# Substitutions in a minibinder against a FLYWCH-type domain-containing protein

The target is a FLYWCH-type domain-containing protein from *Rotaria*.

Target sequence: MGEAFVTLTSEIQAKSPSISFINSNKGKPLLVADDYTFKLNKTTTSTKYWICTINGCAAKVHTDLNNGLMKTVGNHSHLPEKEKLEVREVREKIKQRAINETTPIPRIYDEECAKAMLSNTAIAILPSEREMSKKILFYIFLTVKIST

Starting minibinder: NEREELLREVRQLMRAIRLLKNVIRNLGPRPELERPREELDELYEQAEELEDYIESGEEIDAERIRRILRRMRRKINRIQDSLERVMEEYFRD

Predicted starting complex, target first:
């Protein structure tokens, strides 16, 4: 390439809406766009339809089956809850480490919270290490029971 | 492919056992967890032997393997229920 040079130039010049994915408390995927969250509503043979998690909000996102963004539809009727997303992201990192490592959850909690640089508002709503441990350990039970 | 399906099932059980061992590890040393830990160790060893048998290339008795897997799943579910009760007491503050 040039491939690396051309690819970087194209990515810098064109900004498309970005999406990412996190897991809900029940282990189902949530789509995140512009600090809003969307849950999977329907999947056809070609398209996944995601709807805003807030009841009554008309905002939607359509993706292909490989989770590539196709389009956004409608407008949000509420402001994004950025601090809740900050906390959710930290919880997901702690959960994944707890599943994949032997490191004790209290240590994982301290490490991830320090790395996240949470806002004061996010810190105020962050579950304690004990509440986080409880939620994560019971989530592991749900994962085991469903898979067996 | 039946052999591949059975391997997936065995590995799924092994993953479930590892996850339950992680739960016990996070609760710390307690007398009431010693028996569940021993049972999980035994189940994991049994699963490893089953995995080796299925991977060996030898002719396998799939129906017998499925019966063994069903028994292992029942034991895992019982252990999980037991651990859930311990966790509920531990986190009851």

All structures and binding changes described here are computational predictions, not experimental observations.

## Asn26→Leu

Replacing Asn26, in the binder's first helix, with leucine is predicted to be severely damaging. The asparagine hydrogen-bonds to the backbone of target Ile105 and packs against Ile105 and Leu137. Leucine is similar in size but cannot make that bond, which may be why the complex no longer settles into a reliable arrangement. The starting sequence remains the working design.

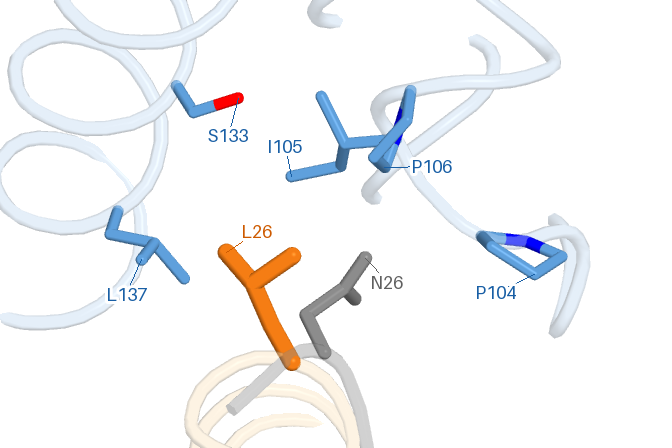
Asn26→Leu near target Ile105, Pro106 and Leu137, with the old side chain gray, the new one orange and target residues blue. Dashes in these pictures mark polar contacts in a single prediction; some don't hold up in repeat predictions, and the text doesn't count them.

## Ile76→Met/Gln80→Phe/Glu84→Arg

These three substitutions in the binder's third helix are predicted to be tolerated, with no real gain. Met76 reaches target Ile146, whereas Ile76 has no steady partner. Phe80 covers target Phe141 and Val144 as glutamine does, and Arg84 still lies against Phe141 despite the charge reversal. This patch seems to accept quite different side chains. The working design is unchanged.

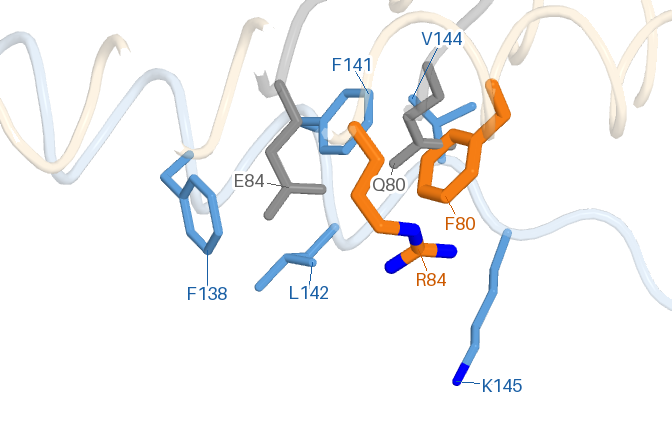
Gln80→Phe and Glu84→Arg beside target Phe141, Val144 and Lys145.

## Asn77→Asp/Gln80→Asn/Glu88→Phe

The model again predicts a tolerated combination, which is not kept. Asp77 gives up the hydrogen bond to target Thr148, while Asn80 adds one to the backbone of target Phe141. Position 88 has no stable contact either way. Binder Asp81 gains a salt bridge to target Lys145 and binder Leu19 loses target Ile140, so gains and losses may cancel.

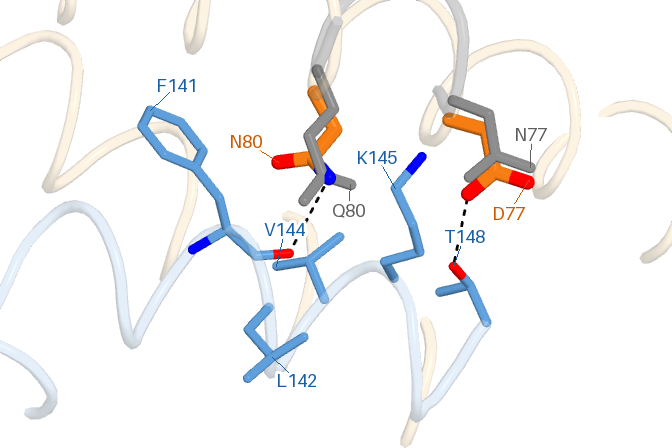
Gln80→Asn and Asn77→Asp with target Phe141, Lys145 and Thr148.

## Arg73→Gly

Removing this third-helix side chain is predicted to be tolerated. Arg73 only grazes target Thr148, so there is little to lose. Binder Leu13 and Ala16 pick up target Ile146, while binder Gln80, Tyr90 and Phe91 each shed a contact, to no net effect. The working design keeps its arginine.

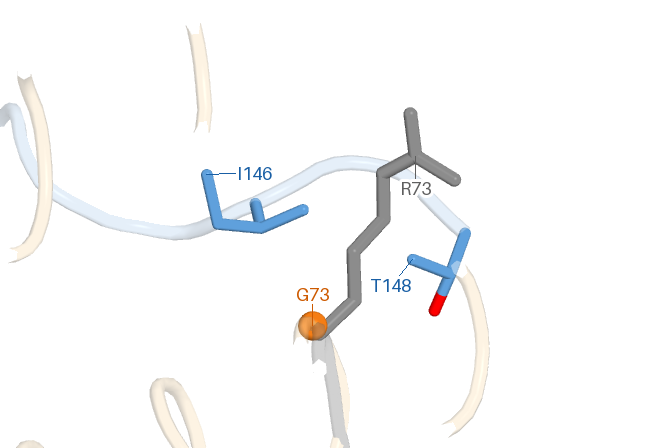
Arg73→Gly near target Ile146 and Thr148, with the old binder superimposed on the new pose.

## Tyr90→Gln/Phe91→Asp

This pair, at the end of the third helix, is predicted to be highly damaging and is discarded. Tyr90 bonds to target Arg130 through its backbone, while the Phe91 ring rests on target Arg130, Ser133, Lys134 and Leu137. The variant has no dependable placement on the target. I suspect the missing ring, since a short carboxylate cannot replace its nonpolar surface, but the two substitutions are not separated.

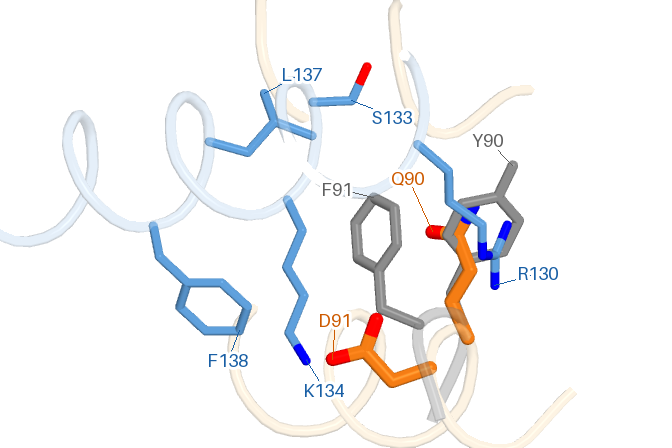
Phe91→Asp and Tyr90→Gln near target Arg130, Lys134 and Leu137, with the variant overlaid on the earlier design's pose.

## Gln12→Met

Methionine at this first-helix position is predicted to be tolerated, leaving binding about level. It turns a glancing contact with target Ser147 into real packing, and binder Asn22 gains a hydrogen bond to the backbone of target Ala98. A small polar serine probably offers little reward for a hydrophobic neighbour. Gln12 stays.

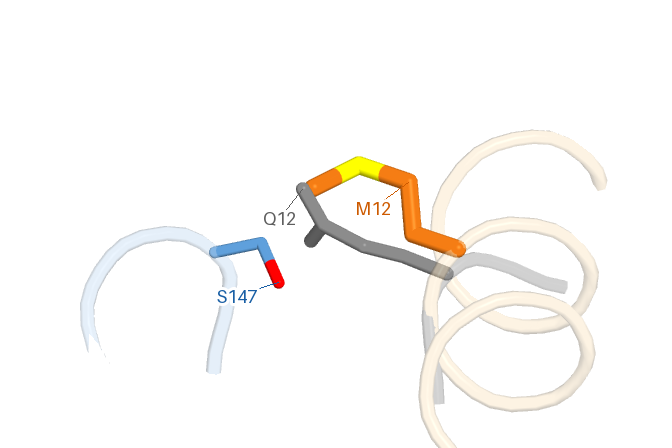
Gln12→Met next to target Ser147.

## Leu6→Phe/Tyr90→Lys

Together these substitutions are predicted to be advantageous, and they enter the working design. The contacts do not explain why. Position 6, early in the first helix, has no steady target contact before or after, and Lys90 makes the same backbone hydrogen bond to target Arg130 as tyrosine. Neither can take the credit alone, though position 90 evidently need not be aromatic.

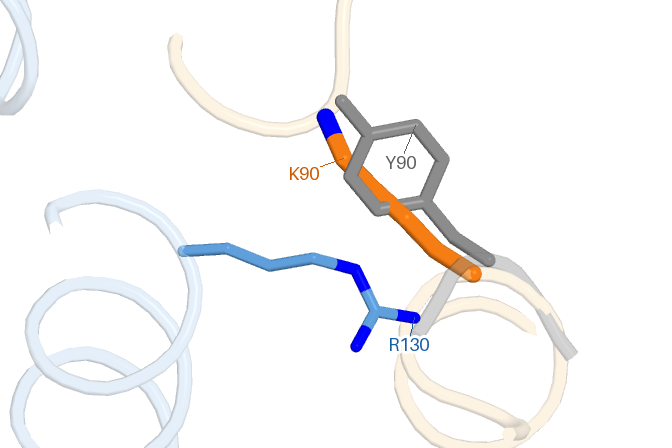
Tyr90→Lys beside target Arg130.

## Asn26→Met

The prediction for methionine is strongly damaging, so Asn26 is retained. Met26 actually packs more widely, adding target Ala98 and Ile140 to Ile105 and Leu137, but it cannot bond to the Ile105 backbone. Nearby, binder Arg25 gains a bond to the backbone of target Thr102, while binder Leu19 loses target Ile99 and Asn22 loses its bond to target Glu101. As with leucine, hydrophobic surface appears to be no replacement for the asparagine amide.

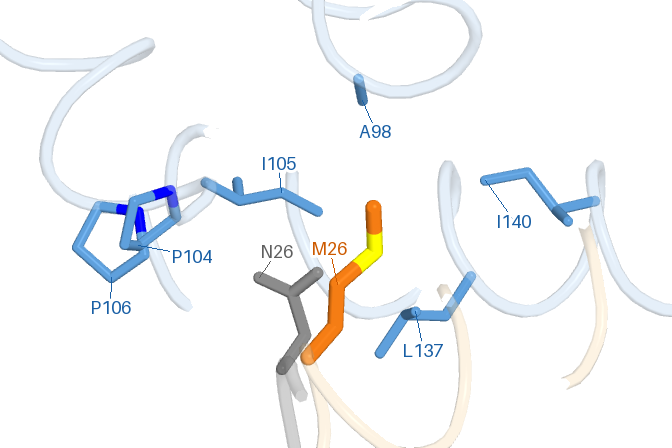
Asn26→Met among target Ala98, Ile105, Leu137 and Ile140.

## Leu19→Ala/Arg73→His/Leu83→His

This design is predicted to be very damaging and is dropped. Leu19, in the first helix, sits against target Ile99, Ile140 and Val144, whereas Arg73 and Leu83 merely brush target Thr148 and Phe141. No convincing complex emerges for the variant. Shortening Leu19 would leave a hydrophobic patch uncovered and is the likeliest cause, although a polar histidine at 83 could also contribute.

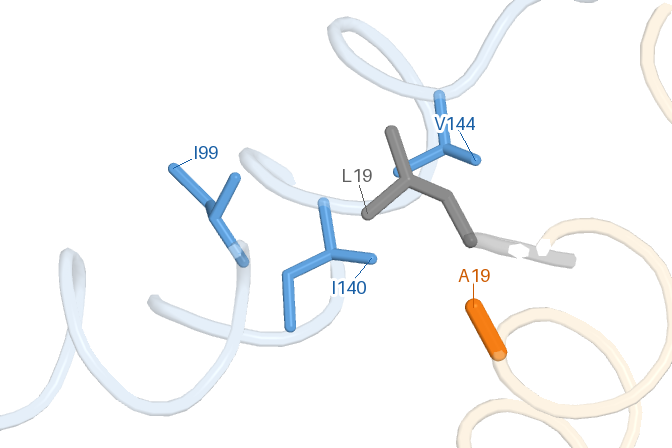
Leu19→Ala facing target Ile99, Ile140 and Val144.

## Asn22→Phe/Asn26→Trp

Two aromatics on neighbouring turns of the first helix are predicted to be severely damaging, and neither is kept. In the working design, Asn22 and Asn26 bond to the target backbone at Glu101 and Ile105, respectively. The rings replace both amides with considerable bulk, and the binder's position becomes uncertain. The other results at 26 suggest that losing that asparagine could suffice, so we learn little about Phe22.

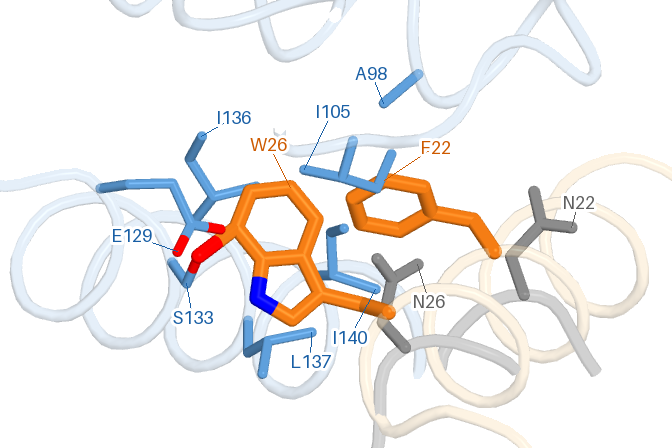
Asn26→Trp and Asn22→Phe near target Ala98, Ile105, Leu137 and Ile140.

## Met87→Phe

Phenylalanine at this third-helix position is predicted to be advantageous and joins the working design. Met87 lies against target Leu137, Phe138 and Phe141; the ring keeps Leu137 and Phe141 and trades Phe138 for Lys134. A broad, rigid side chain plausibly fits this nonpolar face of the target helix better than a flexible one. The gain comes even though binder Asn22 loses its bond to target Glu101.

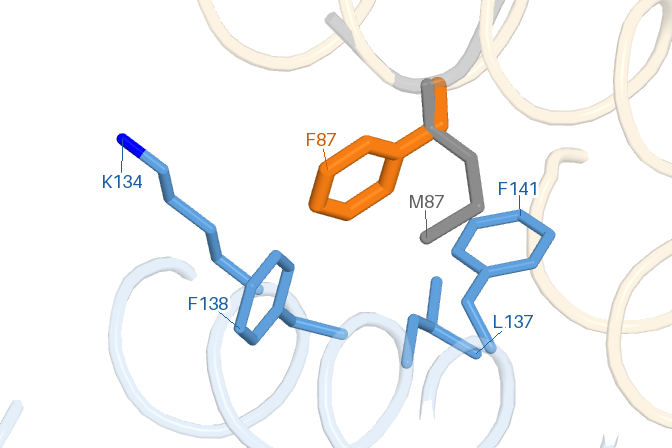
Met87→Phe against target Lys134, Leu137, Phe138 and Phe141.

## Gln80→Leu

On its own, leucine here is predicted to be tolerated but neutral. Gln80 now bonds to the backbone of target Phe141 and packs on Phe141, Val144 and Lys145. Leucine retains only the last two, and binder Leu20 also loses Phe141. Unlike the backbone bond from Asn26, this one looks dispensable. The working design stays as it is.

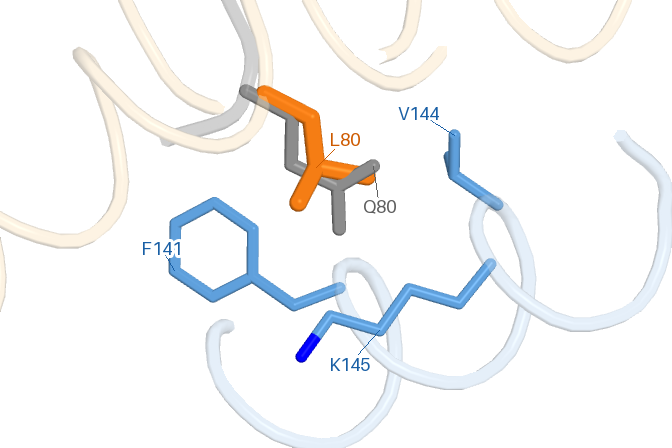
Gln80→Leu beside target Phe141, Val144 and Lys145.

## Arg73→His/Gln80→Asp/Glu84→Trp

Predicted binding hardly moves with this tolerated trio, which is not adopted. The salt bridge to target Lys145 passes from Glu84 to Asp80, which gives up glutamine's packing and hydrogen bond. Trp84 spreads over target Phe138 and Phe141, and His73 meets target Thr148. With binder Ala16 and Leu20 losing contacts and Leu19 gaining one, this looks like an even exchange.

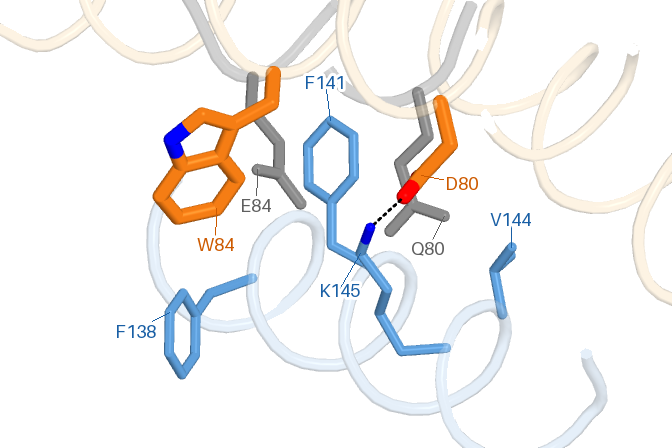
Gln80→Asp and Glu84→Trp with target Phe138, Phe141 and Lys145.

## Gln12→Arg/Phe91→Tyr

Both substitutions together are predicted to be tolerated, without earning a place in the working design. Arg12 packs on target Ser147, as methionine did to equally little effect. Tyr91 keeps target Arg130, Ser133 and Lys134 but loses Leu137, and binder Asn22 regains its bond to target Glu101. Preserving the ring apparently preserves most of what Phe91 does.

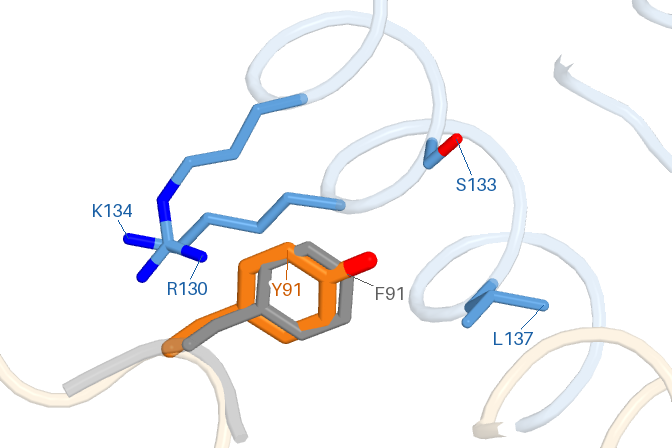
Phe91→Tyr among target Arg130, Ser133, Lys134 and Leu137.

## Glu63→Arg/Phe91→Tyr

With a different partner substitution, Tyr91 is again predicted to be tolerated. Position 63, in the third helix, makes no lasting target contact with either charge, and the tyrosine repeats its previous packing. The added hydroxyl seems to bring neither benefit nor cost, and the working design keeps Glu63 and Phe91.

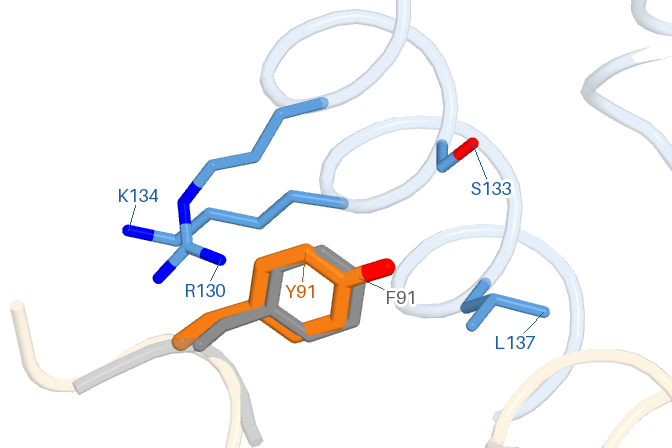
Phe91→Tyr shown with target Arg130, Ser133, Lys134 and Leu137.

## Arg73→Lys/Phe91→Gln

Here the predicted effect is heavily damaging, and the pair is rejected. The model cannot place the binder with any confidence. Arg73 is peripheral and has already accepted glycine and histidine, so suspicion falls on losing the Phe91 ring from target Arg130, Ser133, Lys134 and Leu137. That reading fits both the aspartate and tyrosine designs.

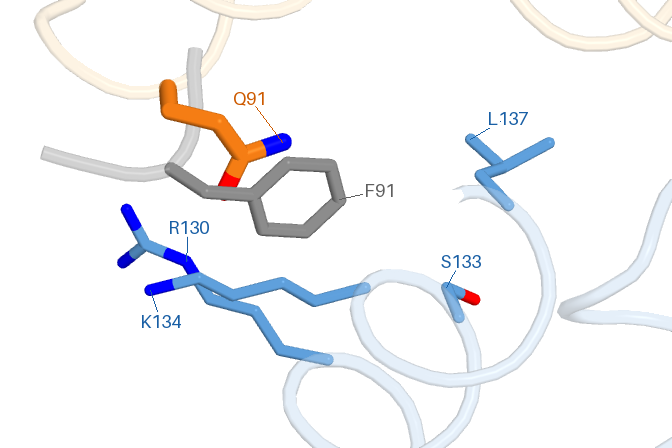
Phe91→Gln near target Arg130, Ser133, Lys134 and Leu137.

## Phe87→Glu

Glutamate is predicted to be damaging, though less drastically, and Phe87 stays. Glu87 still touches target Leu137 and Phe141 but loses Lys134, forming no salt bridge with it. Binder Val23 gains Leu137 as Asn26 loses it, and Asn22 loses a bond to the backbone of target Ile99. Placing a charge against nonpolar side chains probably carries a desolvation cost that methionine and phenylalanine avoid.

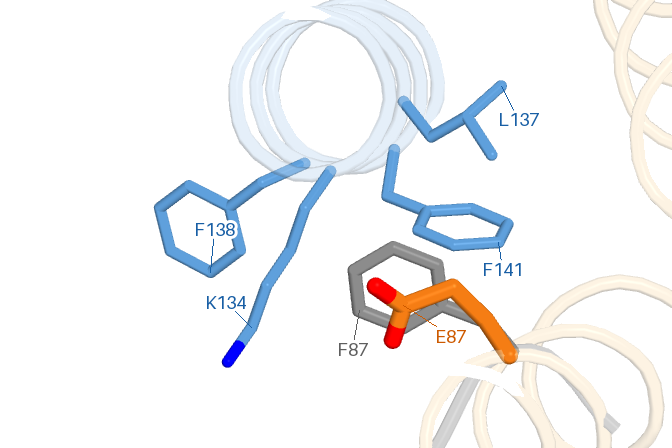
Phe87→Glu against target Lys134, Leu137, Phe138 and Phe141.

## Asn22→Ile/Gln80→Leu/Glu84→Met

These three hydrophobic substitutions are predicted to be advantageous and are carried forward. Ile22 packs on target Ile99, replacing hydrogen bonds to the backbone of Ala98 and Ile99. Leu80 covers target Phe141, Val144 and Lys145 without glutamine's backbone bond, and Met84 stays on Phe141 but gives up the Lys145 salt bridge. Elsewhere, binder Gln12 gains target Ser147 and Leu20 loses Phe141.

Nonpolar packing may be worth more here than the polar interactions it replaces. Since Leu80 alone is neutral, the gain presumably involves Ile22, Met84 or the combination.

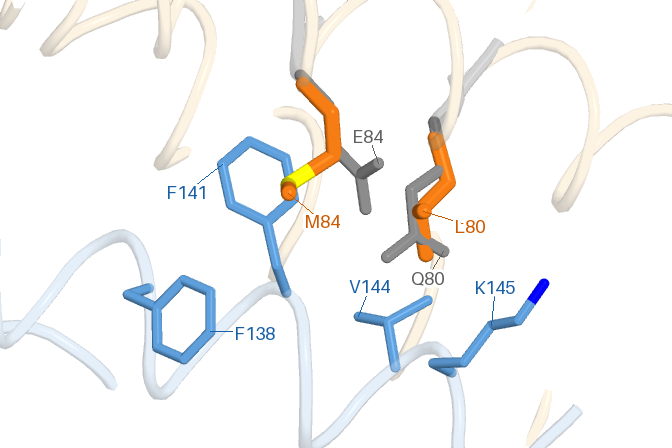
Gln80→Leu and Glu84→Met beside target Phe138, Phe141, Val144 and Lys145.

## The final design and what the target favors

The best design carries Leu6→Phe/Asn22→Ile/Gln80→Leu/Glu84→Met/Phe87/Lys90, the last two replacing Met87 and Tyr90. It is predicted to bind far better than the starting minibinder, with a confidently modelled interface.

Final sequence: NEREEFLREVRQLMRAIRLLKIVIRNLGPRPELERPREELDELYEQAEELEDYIESGEEIDAERIRRILRRMRRKINRILDSLMRVFEEKFRD

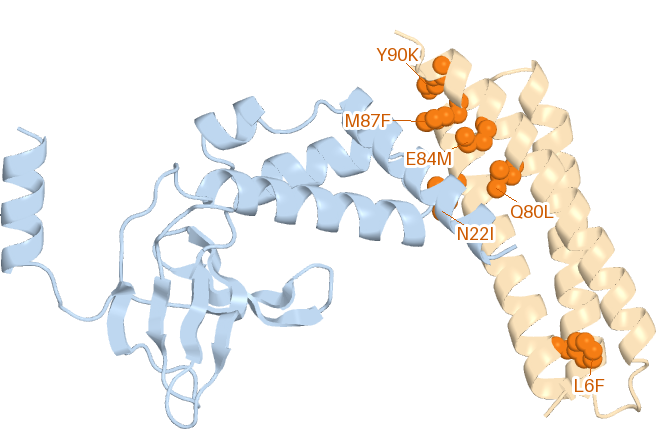
The whole final complex, with the target pale blue, the binder pale orange and side chains that differ from the start as orange spheres.

The predictions favor a largely hydrophobic binder face laid along the target helix bearing Leu137, Ile140, Phe141 and Val144, together with one specific polar anchor. That anchor is binder Asn26, bonded to the backbone of target Ile105. Every replacement tried is strongly damaging in the model, even one that packs more widely.

On the binder's third helix, aromatic rings are favored at 87 and 91. Phenylalanine beats methionine and glutamate at 87, and either phenylalanine or tyrosine serves at 91. On the first helix, Leu19 against target Ile99, Ile140 and Val144 looks worth preserving, although it is never changed alone. Ile22, Leu80 and Met84 are favored as a set, while 80 and 84 also accept varied chemistry. Phe6 and Lys90 help as a pair for reasons the contacts do not reveal.

Binder positions 12, 63, 73, 77 and 88 show little leverage, and a salt bridge to target Lys145 appears optional. The changes to avoid, by these predictions, are replacing Asn26, putting an acid at 87, exchanging the ring at 91 for a nonaromatic polar side chain and, probably, shortening Leu19.